# An antibody interface with a Streptomyces zinc finger protein

The target is a zinc finger protein from Streptomyces: MTEIVVYELDRPAAAPGGTQRRVRRVHVAPAAPGSHTVAGPRTLCGKDTFAMETTGLRPSEHPGEPWYPTEHASVACPDCDAVMEV

The starting antibody Fv, numbered sequentially along each chain: VH: QVQLQESGPGLVKPSETLSLTCTVSGYSIISGDVWGWIRQPPGKGLEWIGSILFLELTRYNPSLKTRVTISVDTSKNQFSLKLSSVTAADTAVYYCARGEFDDDDDGGSDAHAFQIWGQGTMVTVSS VL: QSALTQPPSASGSPGQSVTISCTGTSSDIEGSLAASWYQQHPGKAPKLMIYETSERPSGVPDRFSGSKSGNTASLTVSGLQAEDEADYYCSSLLDSRTNVFGGGTKLTVL

Backbone model:
Amino acid sequence: MTEIVVYELDRPAAAPGGTQRRVRRVHVAPAAPGSHTVAGPRTLCGKDTFAMETTGLRPSEHPGEPWYPTEHASVACPDCDAVMEV
Amino acid sequence: QVQLQESGPGLVKPSETLSLTCTVSGYSIISGDVWGWIRQPPGKGLEWIGSILFLELTRYNPSLKTRVTISVDTSKNQFSLKLSSVTAADTAVYYCARGEFDDDDDGGSDAHAFQIWGQGTMVTVSS
Amino acid sequence: QSALTQPPSASGSPGQSVTISCTGTSSDIEGSLAASWYQQHPGKAPKLMIYETSERPSGVPDRFSGSKSGNTASLTVSGLQAEDEADYYCSSLLDSRTNVFGGGTKLTVL
Repeated sequence: MTEIVVYELDRPAAAPGGTQRRVRRVHVAPAAPGSHTVAGPRTLCGKDTFAMETTGLRPSEHPGEPWYPTEHASVACPDCDAVMEV
Repeated sequence: QVQLQESGPGLVKPSETLSLTCTVSGYSIISGDVWGWIRQPPGKGLEWIGSILFLELTRYNPSLKTRVTISVDTSKNQFSLKLSSVTAADTAVYYCARGEFDDDDDGGSDAHAFQIWGQGTMVTVSS
Repeated sequence: QSALTQPPSASGSPGQSVTISCTGTSSDIEGSLAASWYQQHPGKAPKLMIYETSERPSGVPDRFSGSKSGNTASLTVSGLQAEDEADYYCSSLLDSRTNVFGGGTKLTVL
């Protein structure tokens, strides 16, 4: 199964300066059926992806590394991380 | 109390652009909001047209996406729909709606559900 | 044509319970179904009755309940009343970018 990294973003009004929304949490979702680039409707932790930003990052393309980008390690979703360990 | 009201021409000629505005009252549009357009041909079911989230993130029904634009004007407390190149198949009641969004710990949960709807406006595409 | 399949009609007598199904395909929404349900009376806008599978908005009577099993979401209306006669639509995400409505079910109270 192909997974895609997705970002939960801060509300636009909450960010200092307001122009670029900060990544609040990093999740992972199965890819939508028949796609490598569109995330499915829910993350591995069960959250709705409709308001999340889909990335171009697919963990299967980097075996042996963490599923999340290292610059966002502090906001990696622990529930998604637990599912990825199995 | 939040109210939504659709406005725009009720008759549009084929090949032209359908243009509707939703005016929001009793509430000021903020960057955390989710807004949508839904249509219903006479005697038929509901069809999601598209949504705009957080003033900037658009989601469009794939069957309409090349013809649809949704935008927000916060200064007028309005959001709008443009549907280009219309045909008779675009004849429908058009609803604007506000999405259910709870920005607590779970962020983004159920952002596709619509809690508050306008009354709907009939748009007929005819020569 | 909709990825969510509803029966075209359902019926029950006053005081009975009726269940309306909403079934996704196994390839499109398997395991991820989280349906919303809308009630629509003739000439009126839809009203949200259930969101996130089983949650009721404030003001919706508890005789309306939602559930799911596998790829099928269900709306159950218990203690049927005449005003429950309406069209009912389910809705869910197909993917992170695509919302969809079911084809609708006309509920008749006999």

All structures and effects here come from comparing computed predictions, not from measurement.

## CDR-H2 and its neighbours

Design 1 makes the heavy-chain replacements F54S and E56G. F54 rests against target P12, R21 and A51, while E56 forms a salt bridge with R21. The design scores below its parent, here the starting antibody. Serine only grazes the target and glycine has no lasting contact, so lost packing and charge pairing probably both matter.

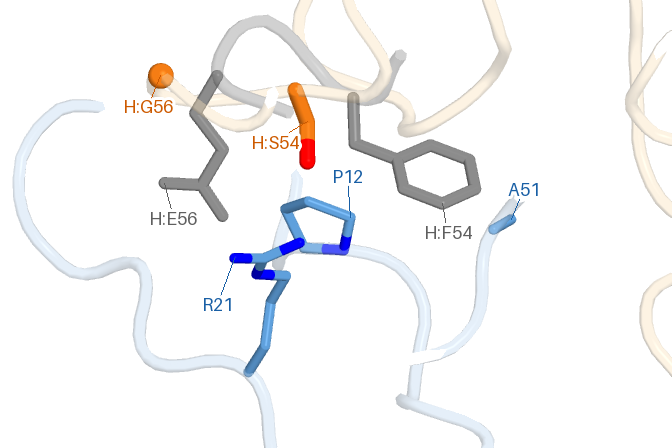
Heavy-chain F54S and E56G near target P12, R21 and A51, with old side chains gray, new ones orange and target residues blue. In every panel, a dashed line is a polar contact in that particular model; only those that persist from model to model count as bonds in the text.

Design 2 combines heavy-chain R59L, G108L, S109P and H112L. R59 hydrogen-bonds to the target backbone at F50 and M52, H112 bonds to target D48, and G108 and S109 skim D48. The predicted effect is strongly negative, and no reliable complex emerges. Leucine side chains cannot supply those hydrogen bonds, a plausible cause.

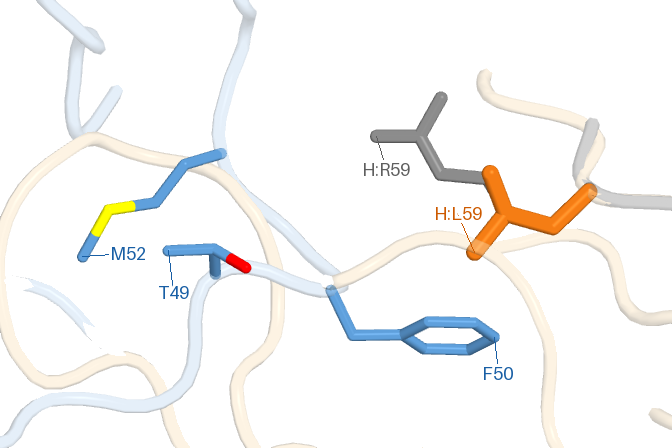
Heavy-chain R59L, overlaid on the parent's pose, near target T49, F50 and M52.

Design 3 pairs heavy-chain R59L with L53Y, where the leucine sits against target F50 and A51. It scores far below the parent, without a dependable pose. Tyrosine may crowd the site, but the loss of R59 could suffice.

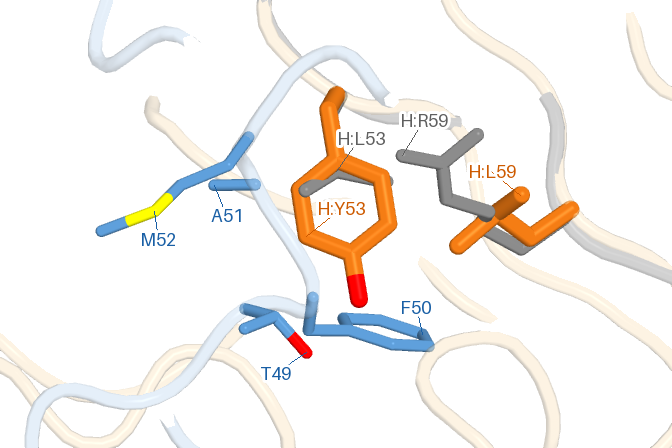
Heavy-chain L53Y and R59L, overlaid on the parent's pose, around target F50, A51 and M52.

Design 4 carries heavy-chain S31P, R59G and D103N with light-chain S96N. Besides R59's backbone bonds, this affects S31 against target P12, D103's salt bridge with target R11, and S96's hydrogen bonds to target A39. The modelled interaction gets much weaker and its geometry is uncertain. Several polar anchors change together, so none can be singled out.

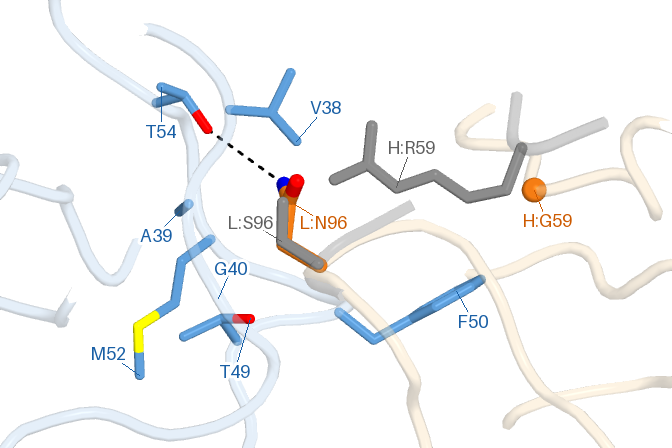
Light-chain S96N and heavy-chain R59G near target A39, T49, F50 and M52.

## CDR-H1, CDR-H3 and nearby loops

Design 5 introduces heavy-chain V34I and G108R. V34 makes no stable target contact, and G108 brushes target D48 and A51. The predicted effect is positive, making this the new parent. The contacts do not explain why: I34 stays out of contact and R108 approaches the like-charged target R11. Heavy-chain A111 gains a backbone hydrogen bond to D48, but it also does so in design 1.

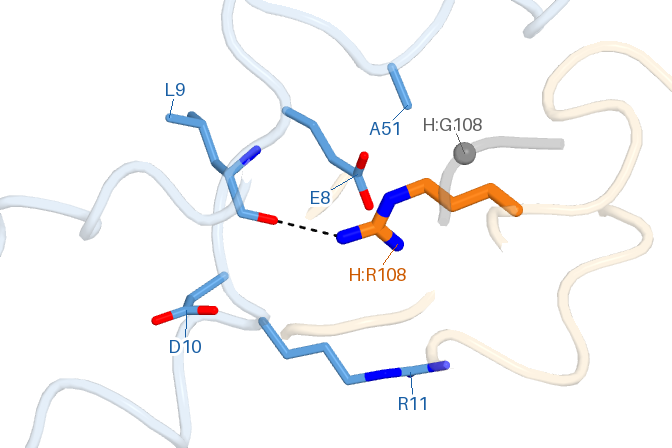
Heavy-chain G108R near target D10, R11 and A51.

Design 6 tries heavy-chain S31L, beside target P12, and light-chain D28N, which has no regular partner. The score is essentially unchanged, and the parent stays. L31 makes a backbone hydrogen bond to target R11 and N28 meets target P33, gains perhaps offset by losing heavy-chain E56's salt bridge.

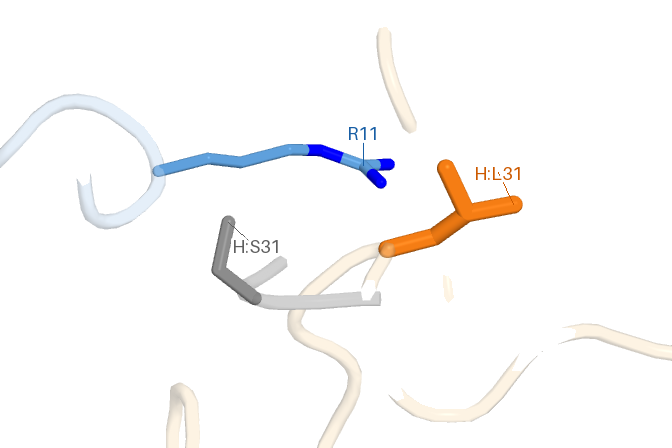
Heavy-chain S31L beside target R11, with the parent overlaid on the new pose.

Design 7 joins heavy-chain S31Y and D105N to light-chain D95G and T98V. S31 and D95 lie against target P12 and V38 respectively, while D105 and T98 graze target R24 and F50. It scores far below the parent and cannot be placed reliably. Glycine may loosen CDR-L3, though the cause is unresolved.

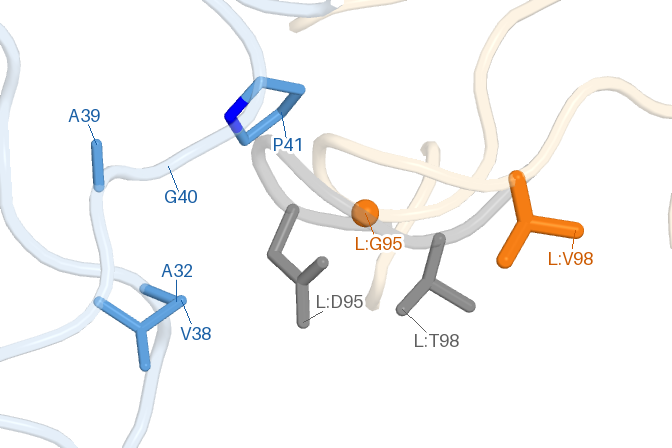
Light-chain D95G and T98V near target V38, A39 and P41.

Design 8 makes heavy-chain R59N, F101S and D102Y, plus light-chain S32A. R59 holds the target backbone, F101 skims target R11, D102 lacks a partner, and S32 contacts target R42. The predicted effect is sharply negative, leaving no trustworthy pose. Asparagine can donate hydrogen bonds but may be too short to replace R59.

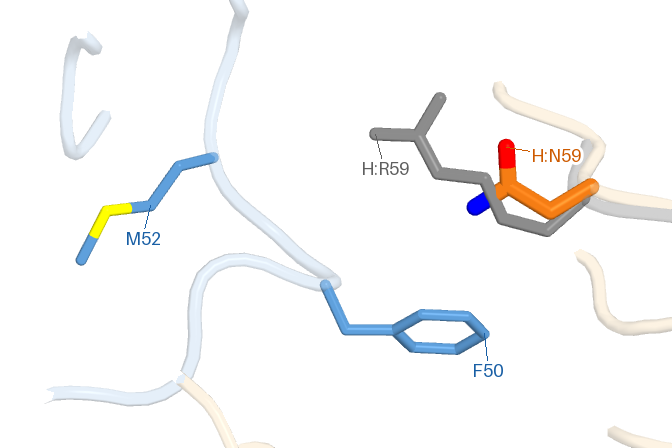
Heavy-chain R59N, overlaid on the parent's pose, beside target F50 and M52.

Design 9 combines heavy-chain F54W, R59Y and G107L with light-chain A34Q. F54 lies against target R21 and A51, R59 bonds to the target backbone, and G107 and A34 brush target K47 and R42. The modelled interaction gets weaker. W54 adds target P12, L107 reaches E8, Q34 presses against R42, and salt bridges form elsewhere. Y59, however, keeps only its packing against F50, suggesting that these gains cannot repay the lost backbone bonds.

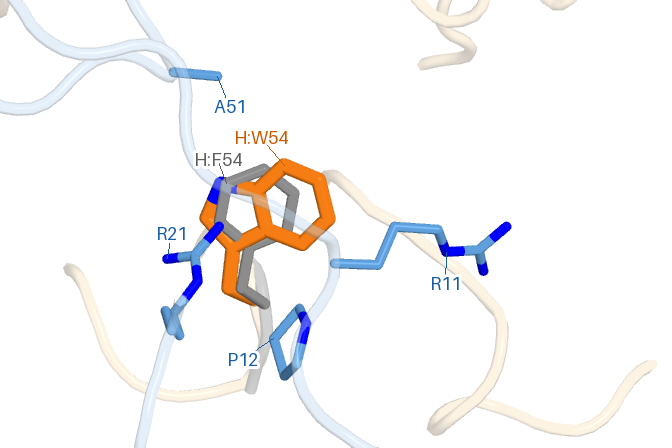
Heavy-chain F54W among target R11, P12, R21 and A51.

## Around target D48, V38 and R42

Design 10 makes heavy-chain D110T and light-chain R97E. D110 sits near the like-charged target D48, and R97 lightly touches target V38, F50 and T54. The design scores above the parent and takes its place. T110 merely brushes D48, E97 settles against V38, and light-chain E52 gains a salt bridge with R42. Relief of charge repulsion is a likely contributor, although neither replacement is tested alone.

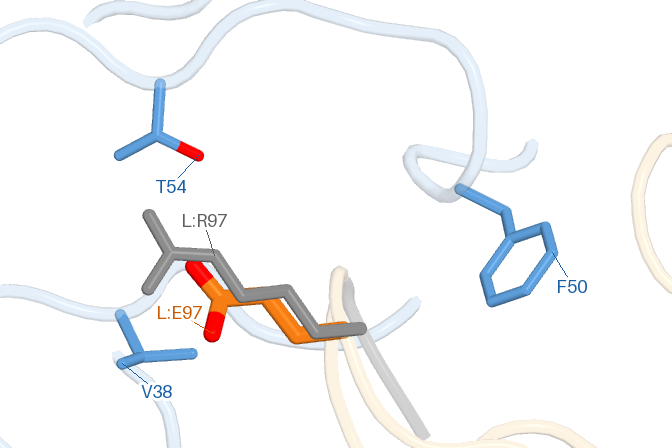
Light-chain R97E near target V38, F50 and T54.

Design 11 carries heavy-chain S31V, L53Y and D106S with light-chain L94G. S31 contacts target P12 and A13, L53 lies against F50 and A51, D106 is unpartnered, and L94 grazes P41. The modelled interaction gets far weaker, with no convincing pose. L53Y now accompanies a large drop even with R59 intact, supporting the crowding idea without proving it.

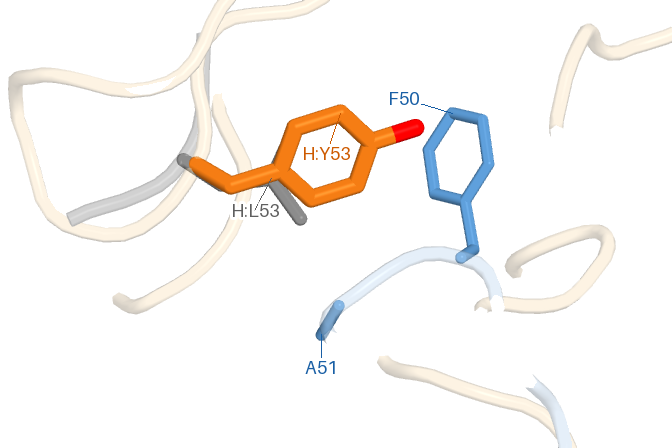
Heavy-chain L53Y, overlaid on the parent's pose, beside target F50 and A51.

Design 12 tests light-chain A34K and D95Y, whose original residues skim target R42 and rest on target V38, respectively. The predicted effect is strongly negative. K34 brings positive charge against R42, the light-chain E52 salt bridge disappears, and Y95 trades V38 for target A32. Repulsion and displaced packing may both contribute.

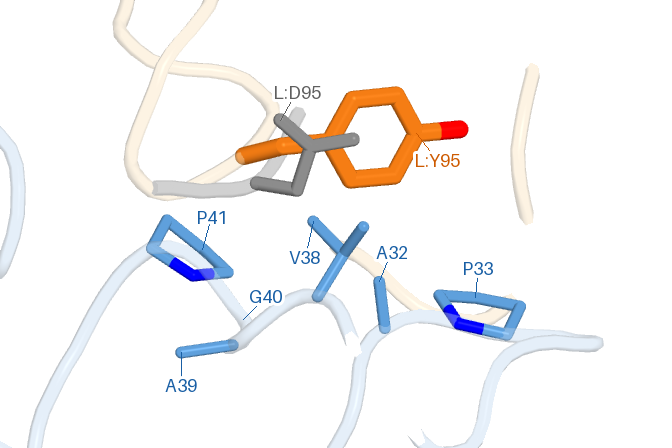
Light-chain D95Y near target A32, V38 and P41.

Design 13 pairs heavy-chain I30S, at a position without steady contact, with light-chain S32Y, beside target R42. It scores level with the parent, which is retained. S30 remains unengaged, while Y32 touches both R42 and target P30. The ring seems to fit without an evident benefit here.

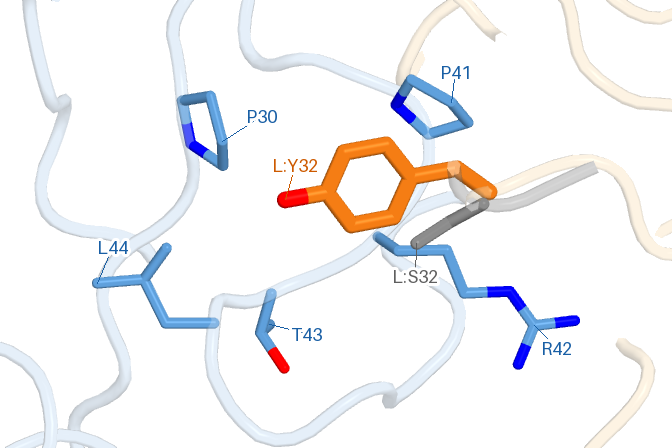
Light-chain S32Y near target P30, P41 and R42.

Design 14 makes light-chain S26N and E30R. S26 just reaches target P33, and E30 has no consistent contact. The predicted effect is neutral, and neither replacement is kept. Contacts are unchanged, probably because both positions are peripheral.

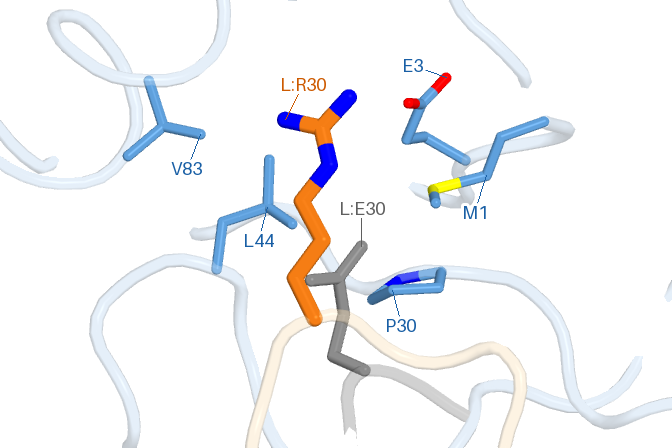
Light-chain E30R with target E3, P30 and L44.

## The target's F50 loop and the light-chain contacts

Design 15 combines heavy-chain R59K with light-chain S32Y, D95N and N99L. R59 bonds to the target backbone at F50 and M52, S32 meets R42, D95 meets V38, and N99 grazes F50. The modelled interaction gets stronger, and this becomes the parent. K59 keeps the backbone bonds and adds target T49, Y32 spans P41 and R42, N95 retains V38, and L99 has no steady contact. Heavy-chain D33 also pairs with target R11. Lysine's flexible, charged tip plausibly suits clustered backbone carbonyls, but the gain belongs to the whole set.

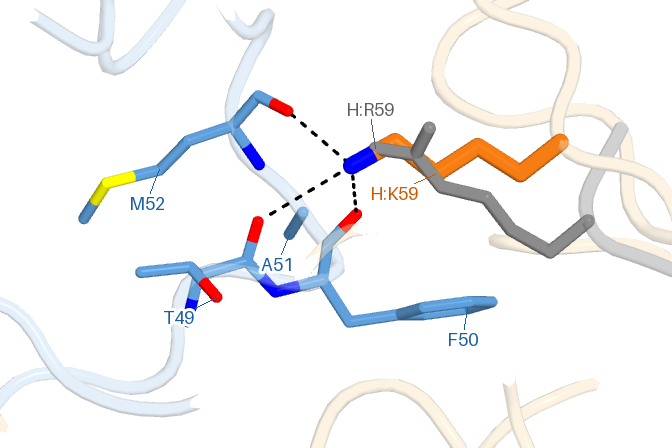
Heavy-chain R59K beside target T49, F50 and M52.

Design 16 makes heavy-chain K59H and light-chain Y32F, altering the lysine bonded to the target backbone and the ring against target P41 and R42. It scores below the parent. H59 bonds only to F50, F32 loses P41, and heavy-chain D33's salt bridge goes. Histidine probably lacks lysine's reach and charge.

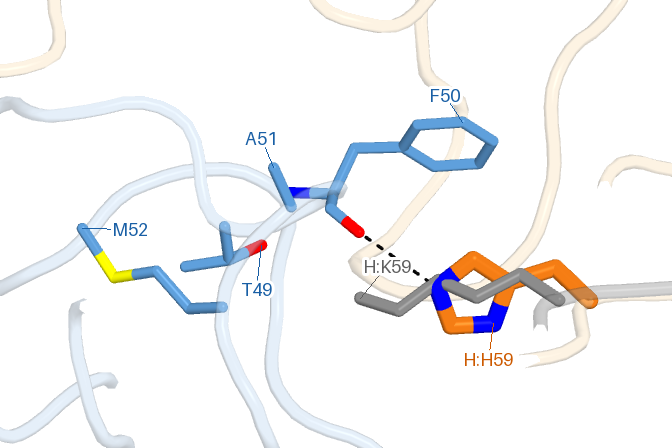
Heavy-chain K59H beside target T49, F50 and M52.

Design 17 pairs heavy-chain K59Y, again at the backbone-bonding position, with light-chain L93N, where leucine bridges target P41 and F50. The predicted effect is heavily negative. Both new residues still touch F50, but Y59 makes no backbone bonds and N93 loses P41. Polar anchoring and hydrophobic packing appear to suffer together.

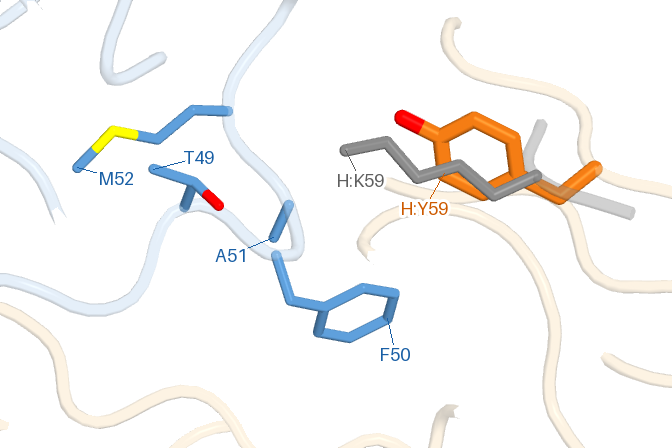
Heavy-chain K59Y beside target T49, F50 and M52.

## What the target asks of a binder

Design 15 is the best overall, scoring far above the start with a confidently predicted interface. It carries heavy-chain V34I, R59K, G108R and D110T, and light-chain S32Y, D95N, R97E and N99L.

Its sequence: VH: QVQLQESGPGLVKPSETLSLTCTVSGYSIISGDIWGWIRQPPGKGLEWIGSILFLELTKYNPSLKTRVTISVDTSKNQFSLKLSSVTAADTAVYYCARGEFDDDDDGRSTAHAFQIWGQGTMVTVSS VL: QSALTQPPSASGSPGQSVTISCTGTSSDIEGYLAASWYQQHPGKAPKLMIYETSERPSGVPDRFSGSKSGNTASLTVSGLQAEDEADYYCSSLLNSETLVFGGGTKLTVL

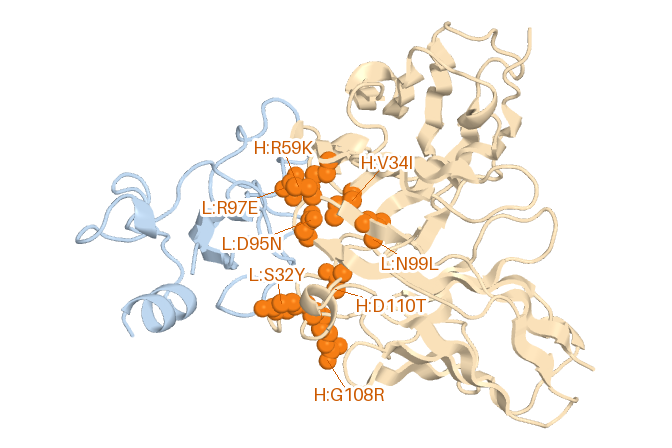
The final complex, with the target pale blue, the binder pale orange and side chains that differ from the start as orange spheres.

The predictions favor enclosing target F50 with heavy-chain W48, L53 and A111 and light-chain L93. Beside it, heavy-chain position 59 needs a long, positive hydrogen-bond donor, lysine or arginine, for the target backbone. Every design with another residue there scores below its parent, although each includes other replacements.

Around this core, the models favor an aromatic heavy-chain 54 near target P12 and A51, and acidic heavy-chain residues 33, 56 and 105 facing target R11, R21 and K47. Heavy-chain H112 and light-chain S96 supply hydrogen bonds to target D48 and A39, while light-chain Y32 covers P41 and R42.

The predictions caution against negative charge at heavy-chain 110 near target D48, positive charge at light-chain 34 near target R42, and tyrosine at heavy-chain 53 or light-chain 95.